The target was large ribosomal subunit protein uL18 from a Chlamydiota bacterium.

Target sequence: MSHKKYSLKEKRAMRVRSKIKAGTTRPRLSLHRSNKHLYAQIIDDAQGVTLVGLSSSSFEGATKSEIAANFGKAFAAKVAEKKIDEVVFDRGSSKFHGRVKAFADSARESGLKF

Starting antibody Fv, numbered sequentially along each chain: VH: EVQLVESGGGLVQPGGSLRLSCAASGFTFSGRRMSWVRQAPGKGLEWVSVIYSDGDTYYADSVKGRFTISRHNSKNTLYLQMNSLRAEDTAVYYCARGVRAFDVWGQGTTVTVSS VL: DIVMTQSPSFLSASVGDRVTITCRASQGISFLLAWYQQKPGKAPKLLIYAASKLESGVPSRFSGSGSGTEFTLTISSLQPEDFATYYCQQSKGLETFTFGQGTKLEIK

In silico complex, binder last:
């Protein structure tokens, strides 16, 4: 494969994922952000399966941050149903602020450790 | 079969020290958070301490500064170092897996602090 | 700390009865509540987690409900093996995890 230039966003995601995969036994919380929605998954990288997956598309709130917080609480509830308590957070290329921070803070407040 | 087995309990004088051990089997120990929970004679359950898979630790106020939780992942063993023991630390000490739900418990080991 | 208060502390009931035990939290804990059964001389056994989810191997006569600050454990038809002490436990946050004081369920 020829070397293709990767965007700054793609390069950041590669570095984060590479760091996360080294030597961990915890499931990975993968968070993907689009302009309108967040998509969250719990992934068992050792077995290559998704244990939990949820989209923010059905959640409501006065602001995008409120939607993200309500989503984070609901996501943590689904994760708790699977008895998963500790994960490694993979926000991809997204920076830790705005909707990503609102999601993460809400999930942590709801008992998910990362 | 998932199993937790505590050991190291006994009779100790006030101000003394004791180290409890918990041997784990039947699951991936290094990936699970672990707790100690105690029960004084005729009393209810009291959470004592937790250690997370990343090594973070937290303690109940009643034991903070006196007790230290630790783990040795390659030995599948959880520890509780108890220093400056007091009569009110007399209890059965349980090793338990989890924190949002303690889904596996040991049989307990008895610590008696008495002169 | 979040204080967990169970009601009642003691309950006397007959086989076949419907039994309800209440657990109240001093502040909101969302769904982060578990219920345990303990028989004399034995370790506690998990019954319910995440407020309403039945642990594998636990009989379906046990159920849990509630969120926020008030939670219930219900035994729909009491059996002889259900006479025990019951505890609730909160797990909000990452740093402390407190139990209720317990409810002793005795044969009437």
């Amino acid at each position: 494969m020829s070397h293709k230039k990767y965007s700054l966003k793609e390069k950041r995601a590669m570095r984060v994922r590479s760091k996360i995969k080294a030597g961990t036994t915890r499931p990975r919380l993968s968070l993907h952000r689009s302009n309108k929605h967040l998509y969250a998954q719990i992934i068992d990288d050792a077995q290559g399966v998704t244990l939990v997956g949820l989209s923010s598309s059905s959640f409501e709130g006065a602001t995008k941050s409120e939607i993200a917080a309500n989503f984070g609480k609901a996501f943590a509830a689904k994760v708790a149903e699977k008895k998963i308590d500790e994960v490694v957070f993979d926000r991809g290329s997204s920076k830790f602020h705005g909707r990503v921070k609102a999601f993460a803070d809400s999930a942590r407040e709801s008992g998910l450790k990362f | 079969e998932v199993q937790l087995v505590e050991s190291g309990g006994g009779l100790v004088q006030p101000g003394g020290s004791l180290r409890l051990s918990c041997a784990a089997s039947g699951f991936t120990f290094s990936g699970r958070r672990m707790s100690w929970v105690r029960q004084a004679p005729g009393k209810g359950l009291e959470w004592v301490s937790v250690i997370y898979s990343d090594g973070d630790t937290y303690y109940a106020d009643s034991v903070k500064g006196r007790f230290t939780i630790s783990r040795h992942n390659s030995k599948n063993t959880l520890y509780l170092q108890m220093n400056s023991l007091r009569a009110e630390d007399t209890a059965v000490y349980y090793c338990a897996r989890g924190v949002r739900a303690f889904d596996v418990w040991g049989q307990g080991t008895t610590v008696t602090v008495s002169s | 700390d979040i204080v967990m208060t169970q009601s009642p502390s003691f309950l006397s009931a007959s086989v076949g009865d419907r039994v309800t035990i209440t657990c109240r939290a001093s502040q909101g804990i969302s769904f982060l509540l578990a219920w345990y059964q303990q028989k004399p001389g034995k370790a506690p056994k998990l019954l319910i987690y995440a407020a309403s989810k039945l642990e594998s191997g636990v009989p379906s006569r046990f159920s849990g409900s509630g969120s926020g600050t008030e939670f219930t454990l219900t035994i729909s038809s009491l059996q002889p093996e259900d006479f025990a002490t019951y505890y609730c436990q909160q797990s909000k946050g990452l740093e402390t995890f407190t139990f209720g004081q317990g409810t002793k369920l005795e044969i009437k």

Every structure here, and every gain, loss or tie in binding, was computed rather than measured.

## Mutant 1: VH G31I

VH G31I, in CDR-H1, was predicted to boost binding and became the baseline. Glycine had only grazed the target's Thr25, whereas isoleucine lay against both Thr25 and Arg26, probably filling unused space beside that loop. An unfavorable approach between VH Asp54 and the target's Glu86 also disappeared.

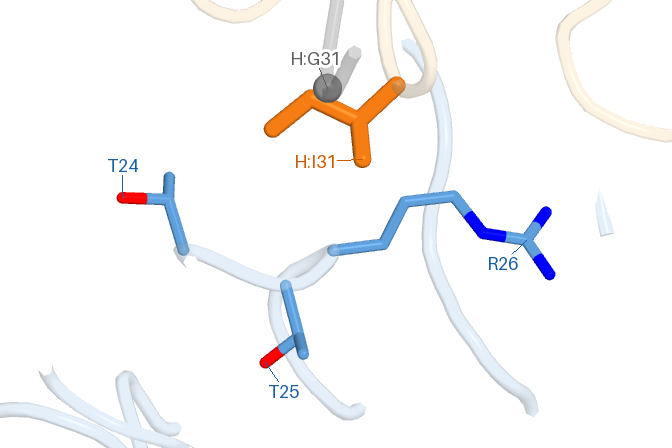
VH G31I beside target Thr24, Thr25 and Arg26, with the old side chain gray, the new one orange and target residues blue. Throughout, dashed lines are the polar contacts of just the one model drawn; only those that persist from model to model count as bonds in the text.

## Mutant 2: VH D54V

In CDR-H2, VH D54V was predicted to diminish binding. Asp54 had formed a salt bridge with the target's Lys113, which valine cannot do. The mutant could not be placed reliably, so the lost charge was only a likely explanation.

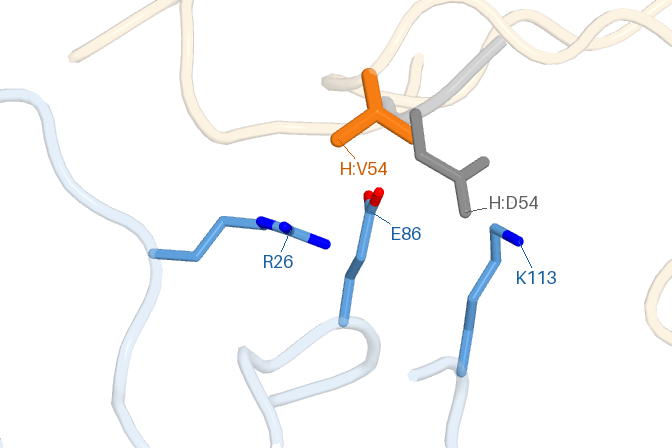
VH D54V near target Arg26, Glu86 and Lys113.

## Mutant 3: VL F31Y and L32Y

Together, VL F31Y and L32Y were predicted to diminish binding sharply. In CDR-L1, Phe31 had rested on the target's Ala77 and Leu32 on Ser110, both helical residues. Two tyrosines may have been too bulky or polar there, but no dependable structure emerged to show it.

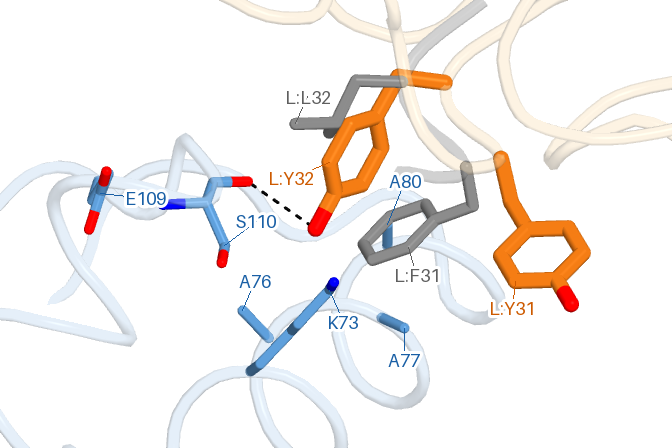
VL F31Y and L32Y near target Ala77 and Ser110.

## Mutant 4: VH R33Y and VL F31Y

Pairing VH R33Y with VL F31Y was also predicted to diminish binding greatly. VH Arg33 had hydrogen-bonded to the backbone of target Asp85 and Gly111, and a rigid ring may not have fitted where that flexible chain ran. The binding geometry was uncertain, and either edit could have contributed.

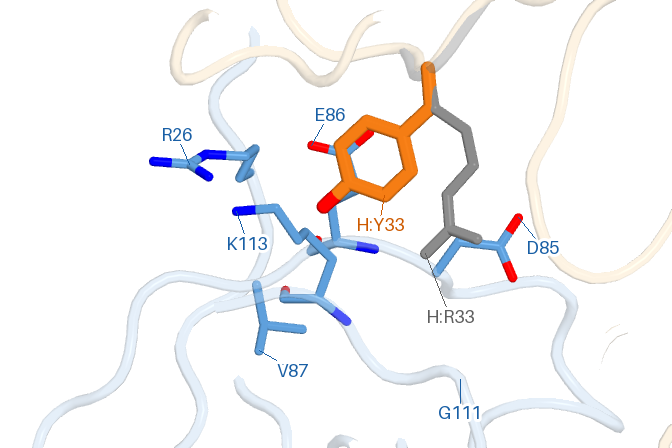
VH R33Y laid onto the baseline's pose, near target Asp85, Glu86 and Gly111.

## Mutant 5: VL F31Y

Alone, VL F31Y was predicted to diminish binding, though less than either pair containing it. Tyrosine kept phenylalanine's contact with target Ala77, reached Ala80 and hydrogen-bonded to the backbone of Ala76 and Ala77.

Elsewhere, VH Arg33 and VL Tyr49 lost their bonds to the backbone of target Gly111 and Glu81, respectively. VL Lys92 lost its salt bridge with target Glu109, and VH Asp54 again approached target Glu86. Accommodating the hydroxyl apparently cost more across the interface than it gained locally.

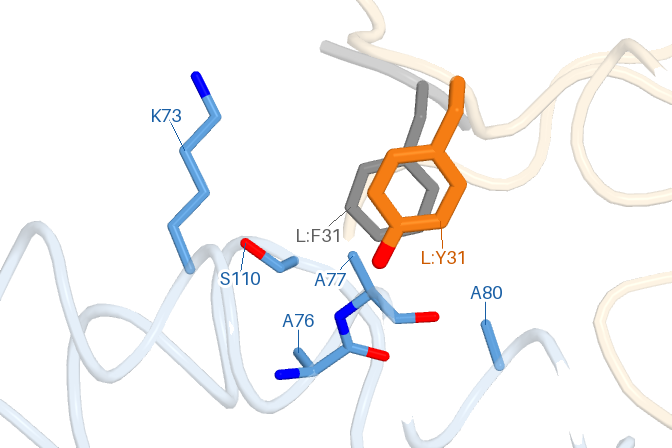
VL F31Y beside target Ala76, Ala77 and Ala80.

## Mutant 6: VH D54N and VL G93V

The combination of VH D54N and VL G93V was predicted to diminish binding substantially. Asparagine removed the charge that had paired with target Lys113. Valine restricted the CDR-L3 backbone where Gly93 had made a main-chain hydrogen bond with target Glu109. Either could have mattered, and the modelled complex was too uncertain to interpret.

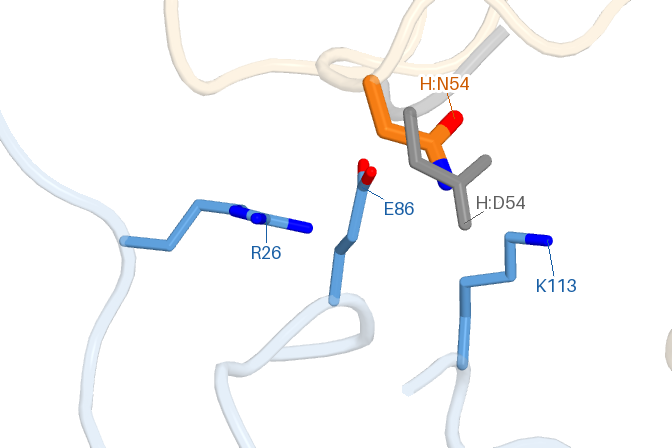
VH D54N near target Arg26, Glu86 and Lys113.

## Mutant 7: VH R100K and VL K53L

VH R100K with VL K53L was predicted to diminish binding. In CDR-H3, Arg100 had touched target Ala80 and Gly111, bonded to the backbone of Ile84 and Ser110, and formed a salt bridge with Asp85. Lysine kept the charge but lacked arginine's broad, flat end. Leucine, meanwhile, removed a positive charge beside target Glu81. With no trustworthy structure, both remained possible causes.

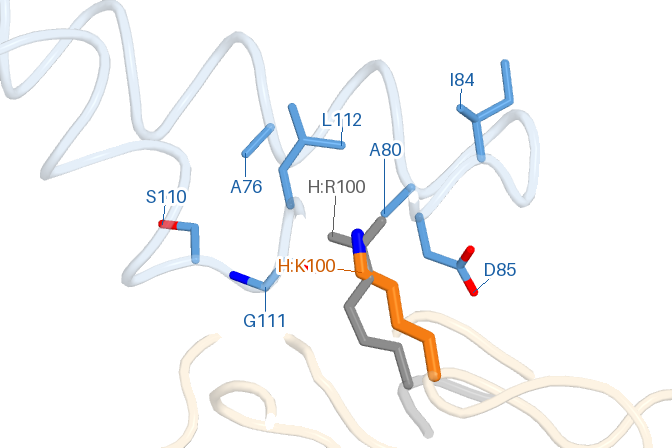
VH R100K among target Ala80, Ile84, Asp85, Ser110 and Gly111.

## Mutant 8: VH I31Y and VL L32S

Combining VH I31Y and VL L32S was predicted to diminish binding by a wide margin. The first replaced the isoleucine against target Thr25 and Arg26 with a larger ring, and the second shortened the side chain covering Ser110. Lost nonpolar contact in VL was plausible, but the pose was unresolved and neither edit was isolated.

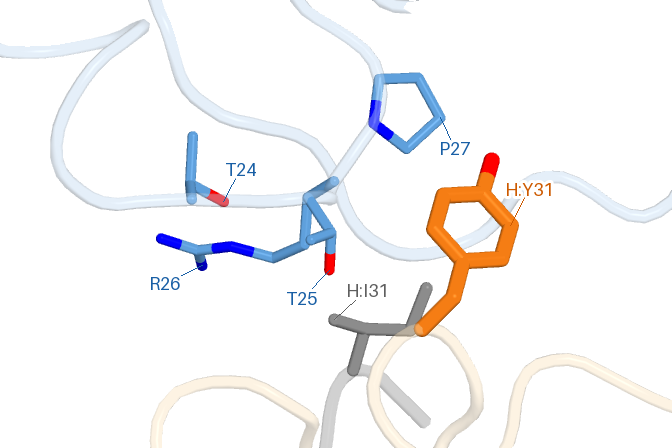
VH I31Y near target Thr24, Thr25, Arg26 and Pro27.

## Mutant 9: VH Y52F

VH Y52F removed only a hydroxyl, yet was predicted to diminish binding severely. Tyr52 in CDR-H2 had lain against target Glu86 and Lys113. A polar tip may suit those charged neighbors, but it had shown no hydrogen bond to them and the mutant's placement was unreliable. The contacts did not explain so large a loss.

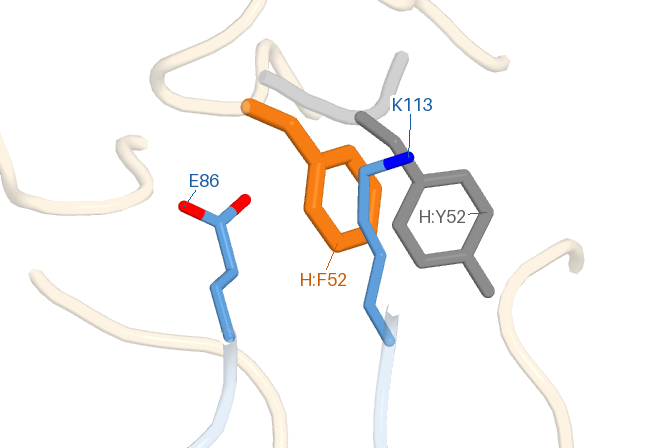
VH Y52F near target Glu86 and Lys113.

## Mutant 10: VH R32S and VL Y49D

Introducing VH R32S and VL Y49D was predicted to diminish binding. At VH position 32, both arginine and serine merely brushed target Glu86. The framework residue VL Tyr49 had covered target Glu81 and Lys83 and bonded to the Glu81 backbone, whereas aspartate only skimmed Lys83.

VH Val99 gained contact with target Asp85, but VH Arg33 lost its hydrogen bonds to the target and VH Asp54 neared target Glu86. The missing ring probably contributed, though the edits were not separated.

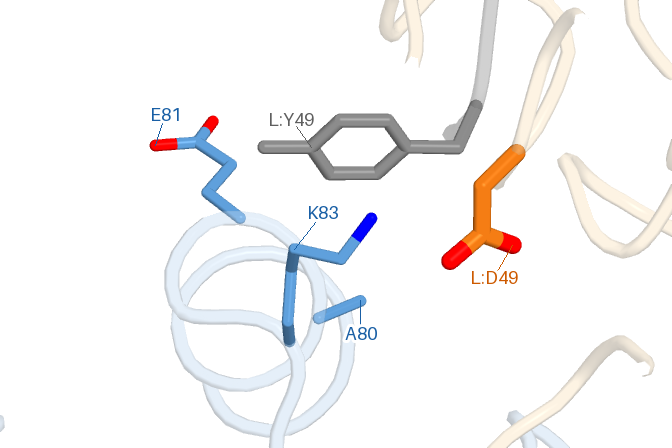
VL Y49D beside target Ala80, Glu81 and Lys83.

## Mutant 11: VH I31M and VL Y49G

VH I31M plus VL Y49G was likewise predicted to diminish binding. Methionine kept the contact with target Thr25 but not Arg26, and glycine made none of tyrosine's contacts. VL Lys53 also left target Glu81, and VL Lys92 lost its salt bridge with target Glu109. Both edits thinned the interface, so the cost may have been shared.

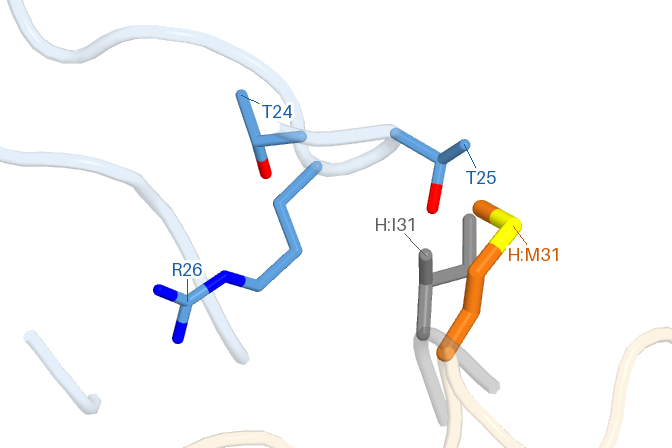
VH I31M beside target Thr24, Thr25 and Arg26.

## Mutant 12: VH R33G

VH R33G was predicted to boost binding and joined G31I in the baseline. Glycine gave up arginine's contacts with target Asp85 and Gly111 but kept the main-chain hydrogen bond to Glu86. VH Val99 settled against target Asp85, while VL Lys92 and Leu94 lost contact with target Glu109 and Arg108, respectively.

These mostly lost contacts did not explain the gain. One possibility was that the position was cramped and its backbone mattered more than any side chain.

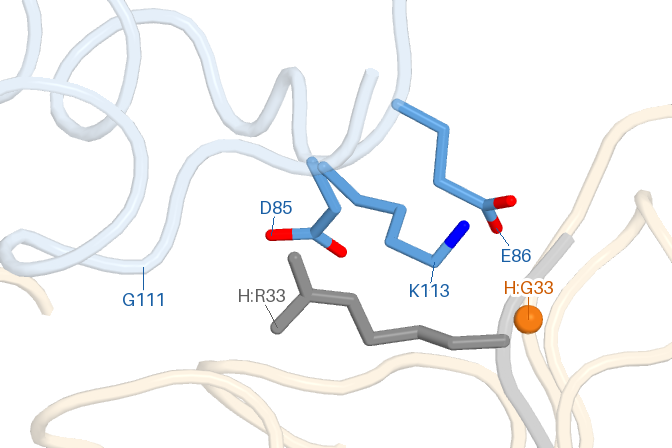
VH R33G beside target Asp85, Glu86 and Gly111.

## Mutant 13: VH D54E

VH D54E was predicted to leave binding essentially unchanged and was not kept. The longer glutamate traded the salt bridge with target Lys113 for one with Arg26, also lying against that residue. VL Gly93 lost its backbone bond to target Glu109. A negative charge seemed useful at VH position 54, with either basic partner serving.

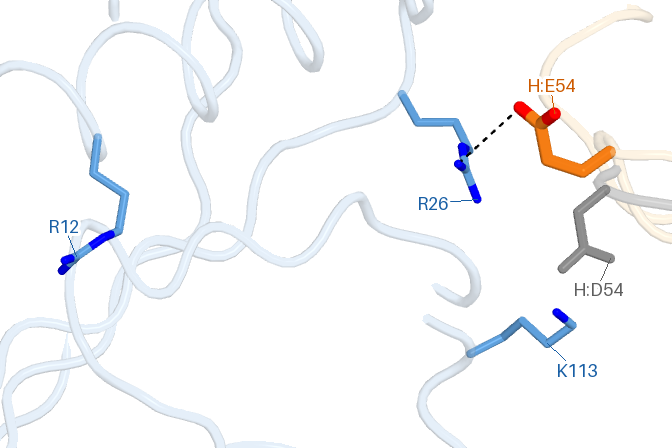
VH D54E near target Arg12, Arg26 and Lys113.

## Mutant 14: VH G98K

In CDR-H3, VH G98K was predicted to diminish binding drastically. Gly98 had made only glancing contact with target Asp85, which was already paired with VH Arg100. A further long, positive side chain may have crowded or repelled that arginine, although no reliable structure was available to check.

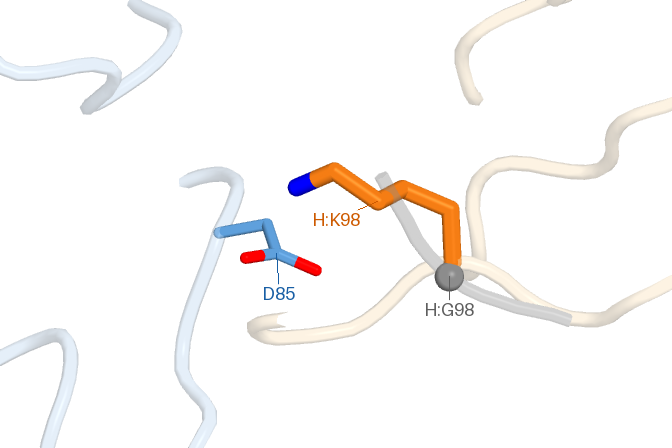
VH G98K laid onto the baseline's pose, near target Asp85.

## Mutant 15: VH R32K and G33F

With VH R32K and G33F, binding was predicted to diminish steeply. Arg32 had only brushed target Asp85 and Glu86, while Gly33 had bonded to Glu86 through its backbone. A phenyl ring in that apparently tight space was the likelier problem, but the pose was uncertain and the lysine could not be excluded.

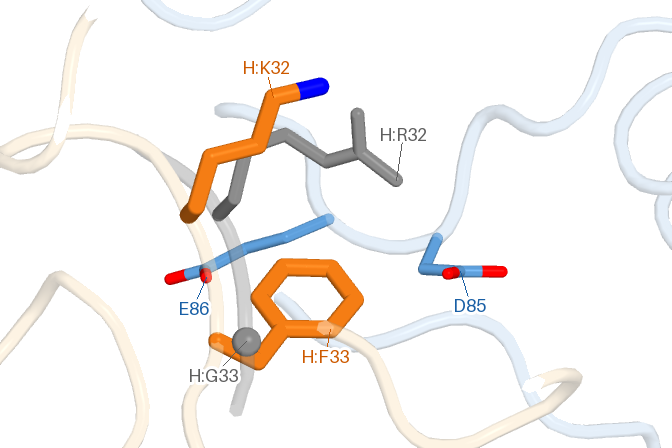
VH R32K and G33F near target Asp85 and Glu86.

## Mutant 16: VH G98K and R100W

VH G98K together with R100W was predicted to boost binding greatly, and both edits entered the baseline. Lys98 took over Arg100's salt bridge with target Asp85. Trp100 kept arginine's contacts with target Ala80, Asp85 and Gly111 and spread onto Ala76, Ile84 and Leu112. It also retained the hydrogen bond to the Ile84 backbone and bonded to Asp85 through its own main chain.

VH Arg32 now formed a salt bridge with target Asp85 and bonded to the Lys83 backbone. VH Val99 moved from target Asp85 to Lys83, and VL Tyr49 let go of target Glu81.

Since G98K alone had fared so poorly, its effect depended on position 100. Tryptophan probably filled a largely nonpolar patch while freeing Asp85 for the lysine. R100W was never tried alone, so the gain belonged to the pair.

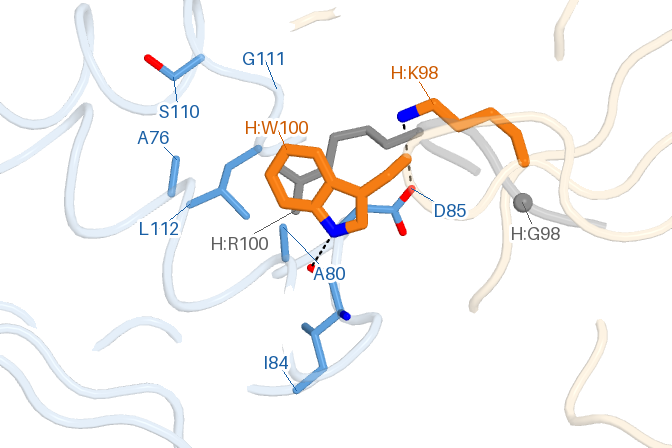
VH G98K and R100W among target Ala76, Ala80, Ile84, Asp85, Gly111 and Leu112.

## Mutant 17: VH T28I and G33T

Adding VH T28I and G33T was predicted to diminish binding. In CDR-H1, Thr28 had hydrogen-bonded to the backbone of target Gly23, whereas isoleucine only grazed Gly23 and Thr24. Thr33 bonded to target Glu86 through its side chain, replacing glycine's main-chain bond.

VH Trp100 gained contact with target Lys83, but VH Arg32 lost its bond to that residue's backbone. VL Phe31 left target Lys73, and VL Tyr49 lost a bond to the target's Ala80 backbone. The missing hydroxyl at VH 28 and the added bulk at VH 33 were both plausible causes.

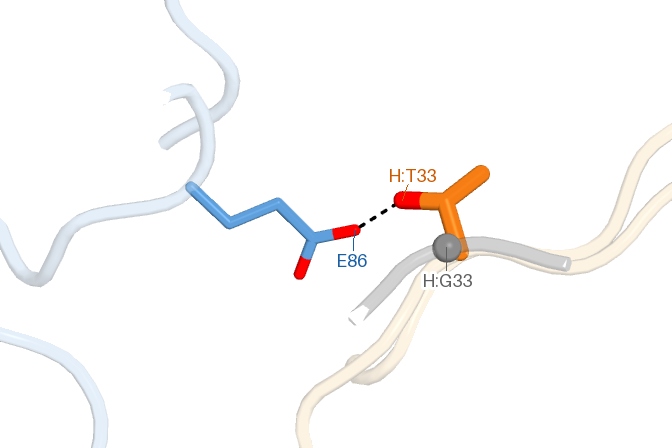
VH G33T beside target Glu86.

## Mutant 18: VH I31Y and D54E

VH I31Y with D54E was predicted to make little difference to binding, so the baseline stood. Tyrosine preserved the contacts with target Thr25 and Arg26 and added a bond to the Thr25 backbone. Glutamate again switched from target Lys113 to Arg26. VH Ser53 gained a bond to target Arg26, while VH Asp56 lay less closely against target Lys113. Tyrosine's acceptance here suggested that VL L32S had hurt mutant 8, though the backgrounds differed.

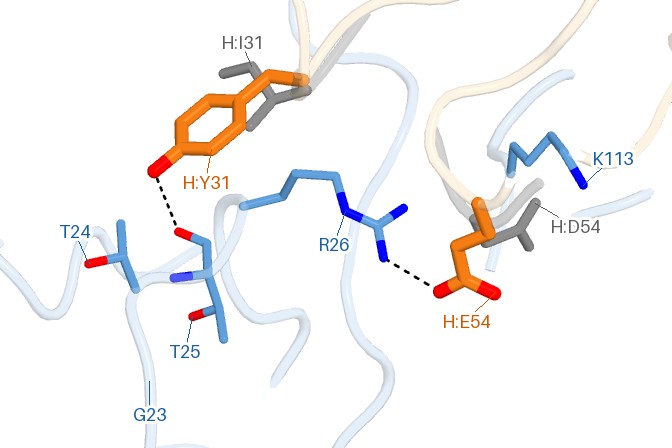
VH I31Y and D54E near target Thr25, Arg26 and Lys113.

## What the predictions favored

The best design was mutant 16, carrying VH G31I, R33G, G98K and R100W with VL unchanged. Its interface was modelled with confidence, and it was predicted to bind far better than the starting Fv.

Final sequence: VH: EVQLVESGGGLVQPGGSLRLSCAASGFTFSIRGMSWVRQAPGKGLEWVSVIYSDGDTYYADSVKGRFTISRHNSKNTLYLQMNSLRAEDTAVYYCARKVWAFDVWGQGTTVTVSS VL: DIVMTQSPSFLSASVGDRVTITCRASQGISFLLAWYQQKPGKAPKLLIYAASKLESGVPSRFSGSGSGTEFTLTISSLQPEDFATYYCQQSKGLETFTFGQGTKLEIK

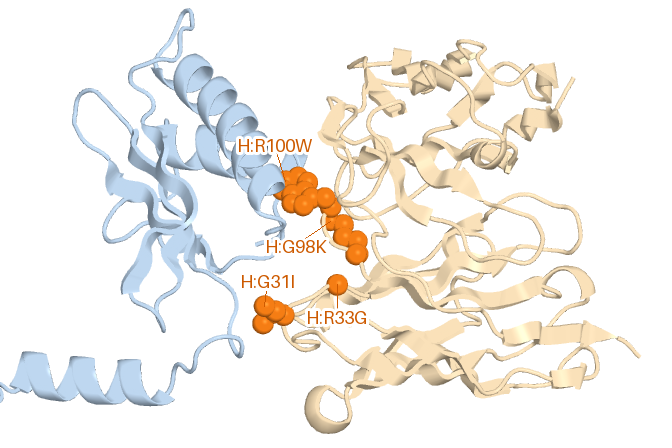
The whole final complex, with the target pale blue, the binder pale orange and side chains that differ from the start as orange spheres.

The predictions favored a large aromatic, VH Trp100, on the target patch around Ala76, Ala80, Ile84 and Leu112, combined with positive charges from VH Lys98 and Arg32 at target Asp85. Target Glu86 was best met by VH Tyr52, Ser53 and the backbone of Gly33. Target Lys113 and Arg26 suited acidic side chains, with Asp at VH 56 and Asp or Glu at VH 54. The target's Gly23 to Arg26 loop suited VH Thr28 and an Ile, or possibly Tyr, at VH 31.

In VL, the predictions favored keeping nonpolar Phe31 and Leu32 against the target's helices and Tyr49 over target Ala80 and Lys83. Flanking salt bridges came from VL Lys53 to target Glu81, and from VL Glu55 and VH Asp103 to target Lys83.

They disfavored removing the charge at VH 54 or the hydroxyl at VH 52, adding a hydroxyl at VL 31, and placing Lys at VH 98 while Arg remained at 100. Bulk at VH 33 and small residues at VL 32 or 49 also looked best avoided, though that evidence came largely from paired edits.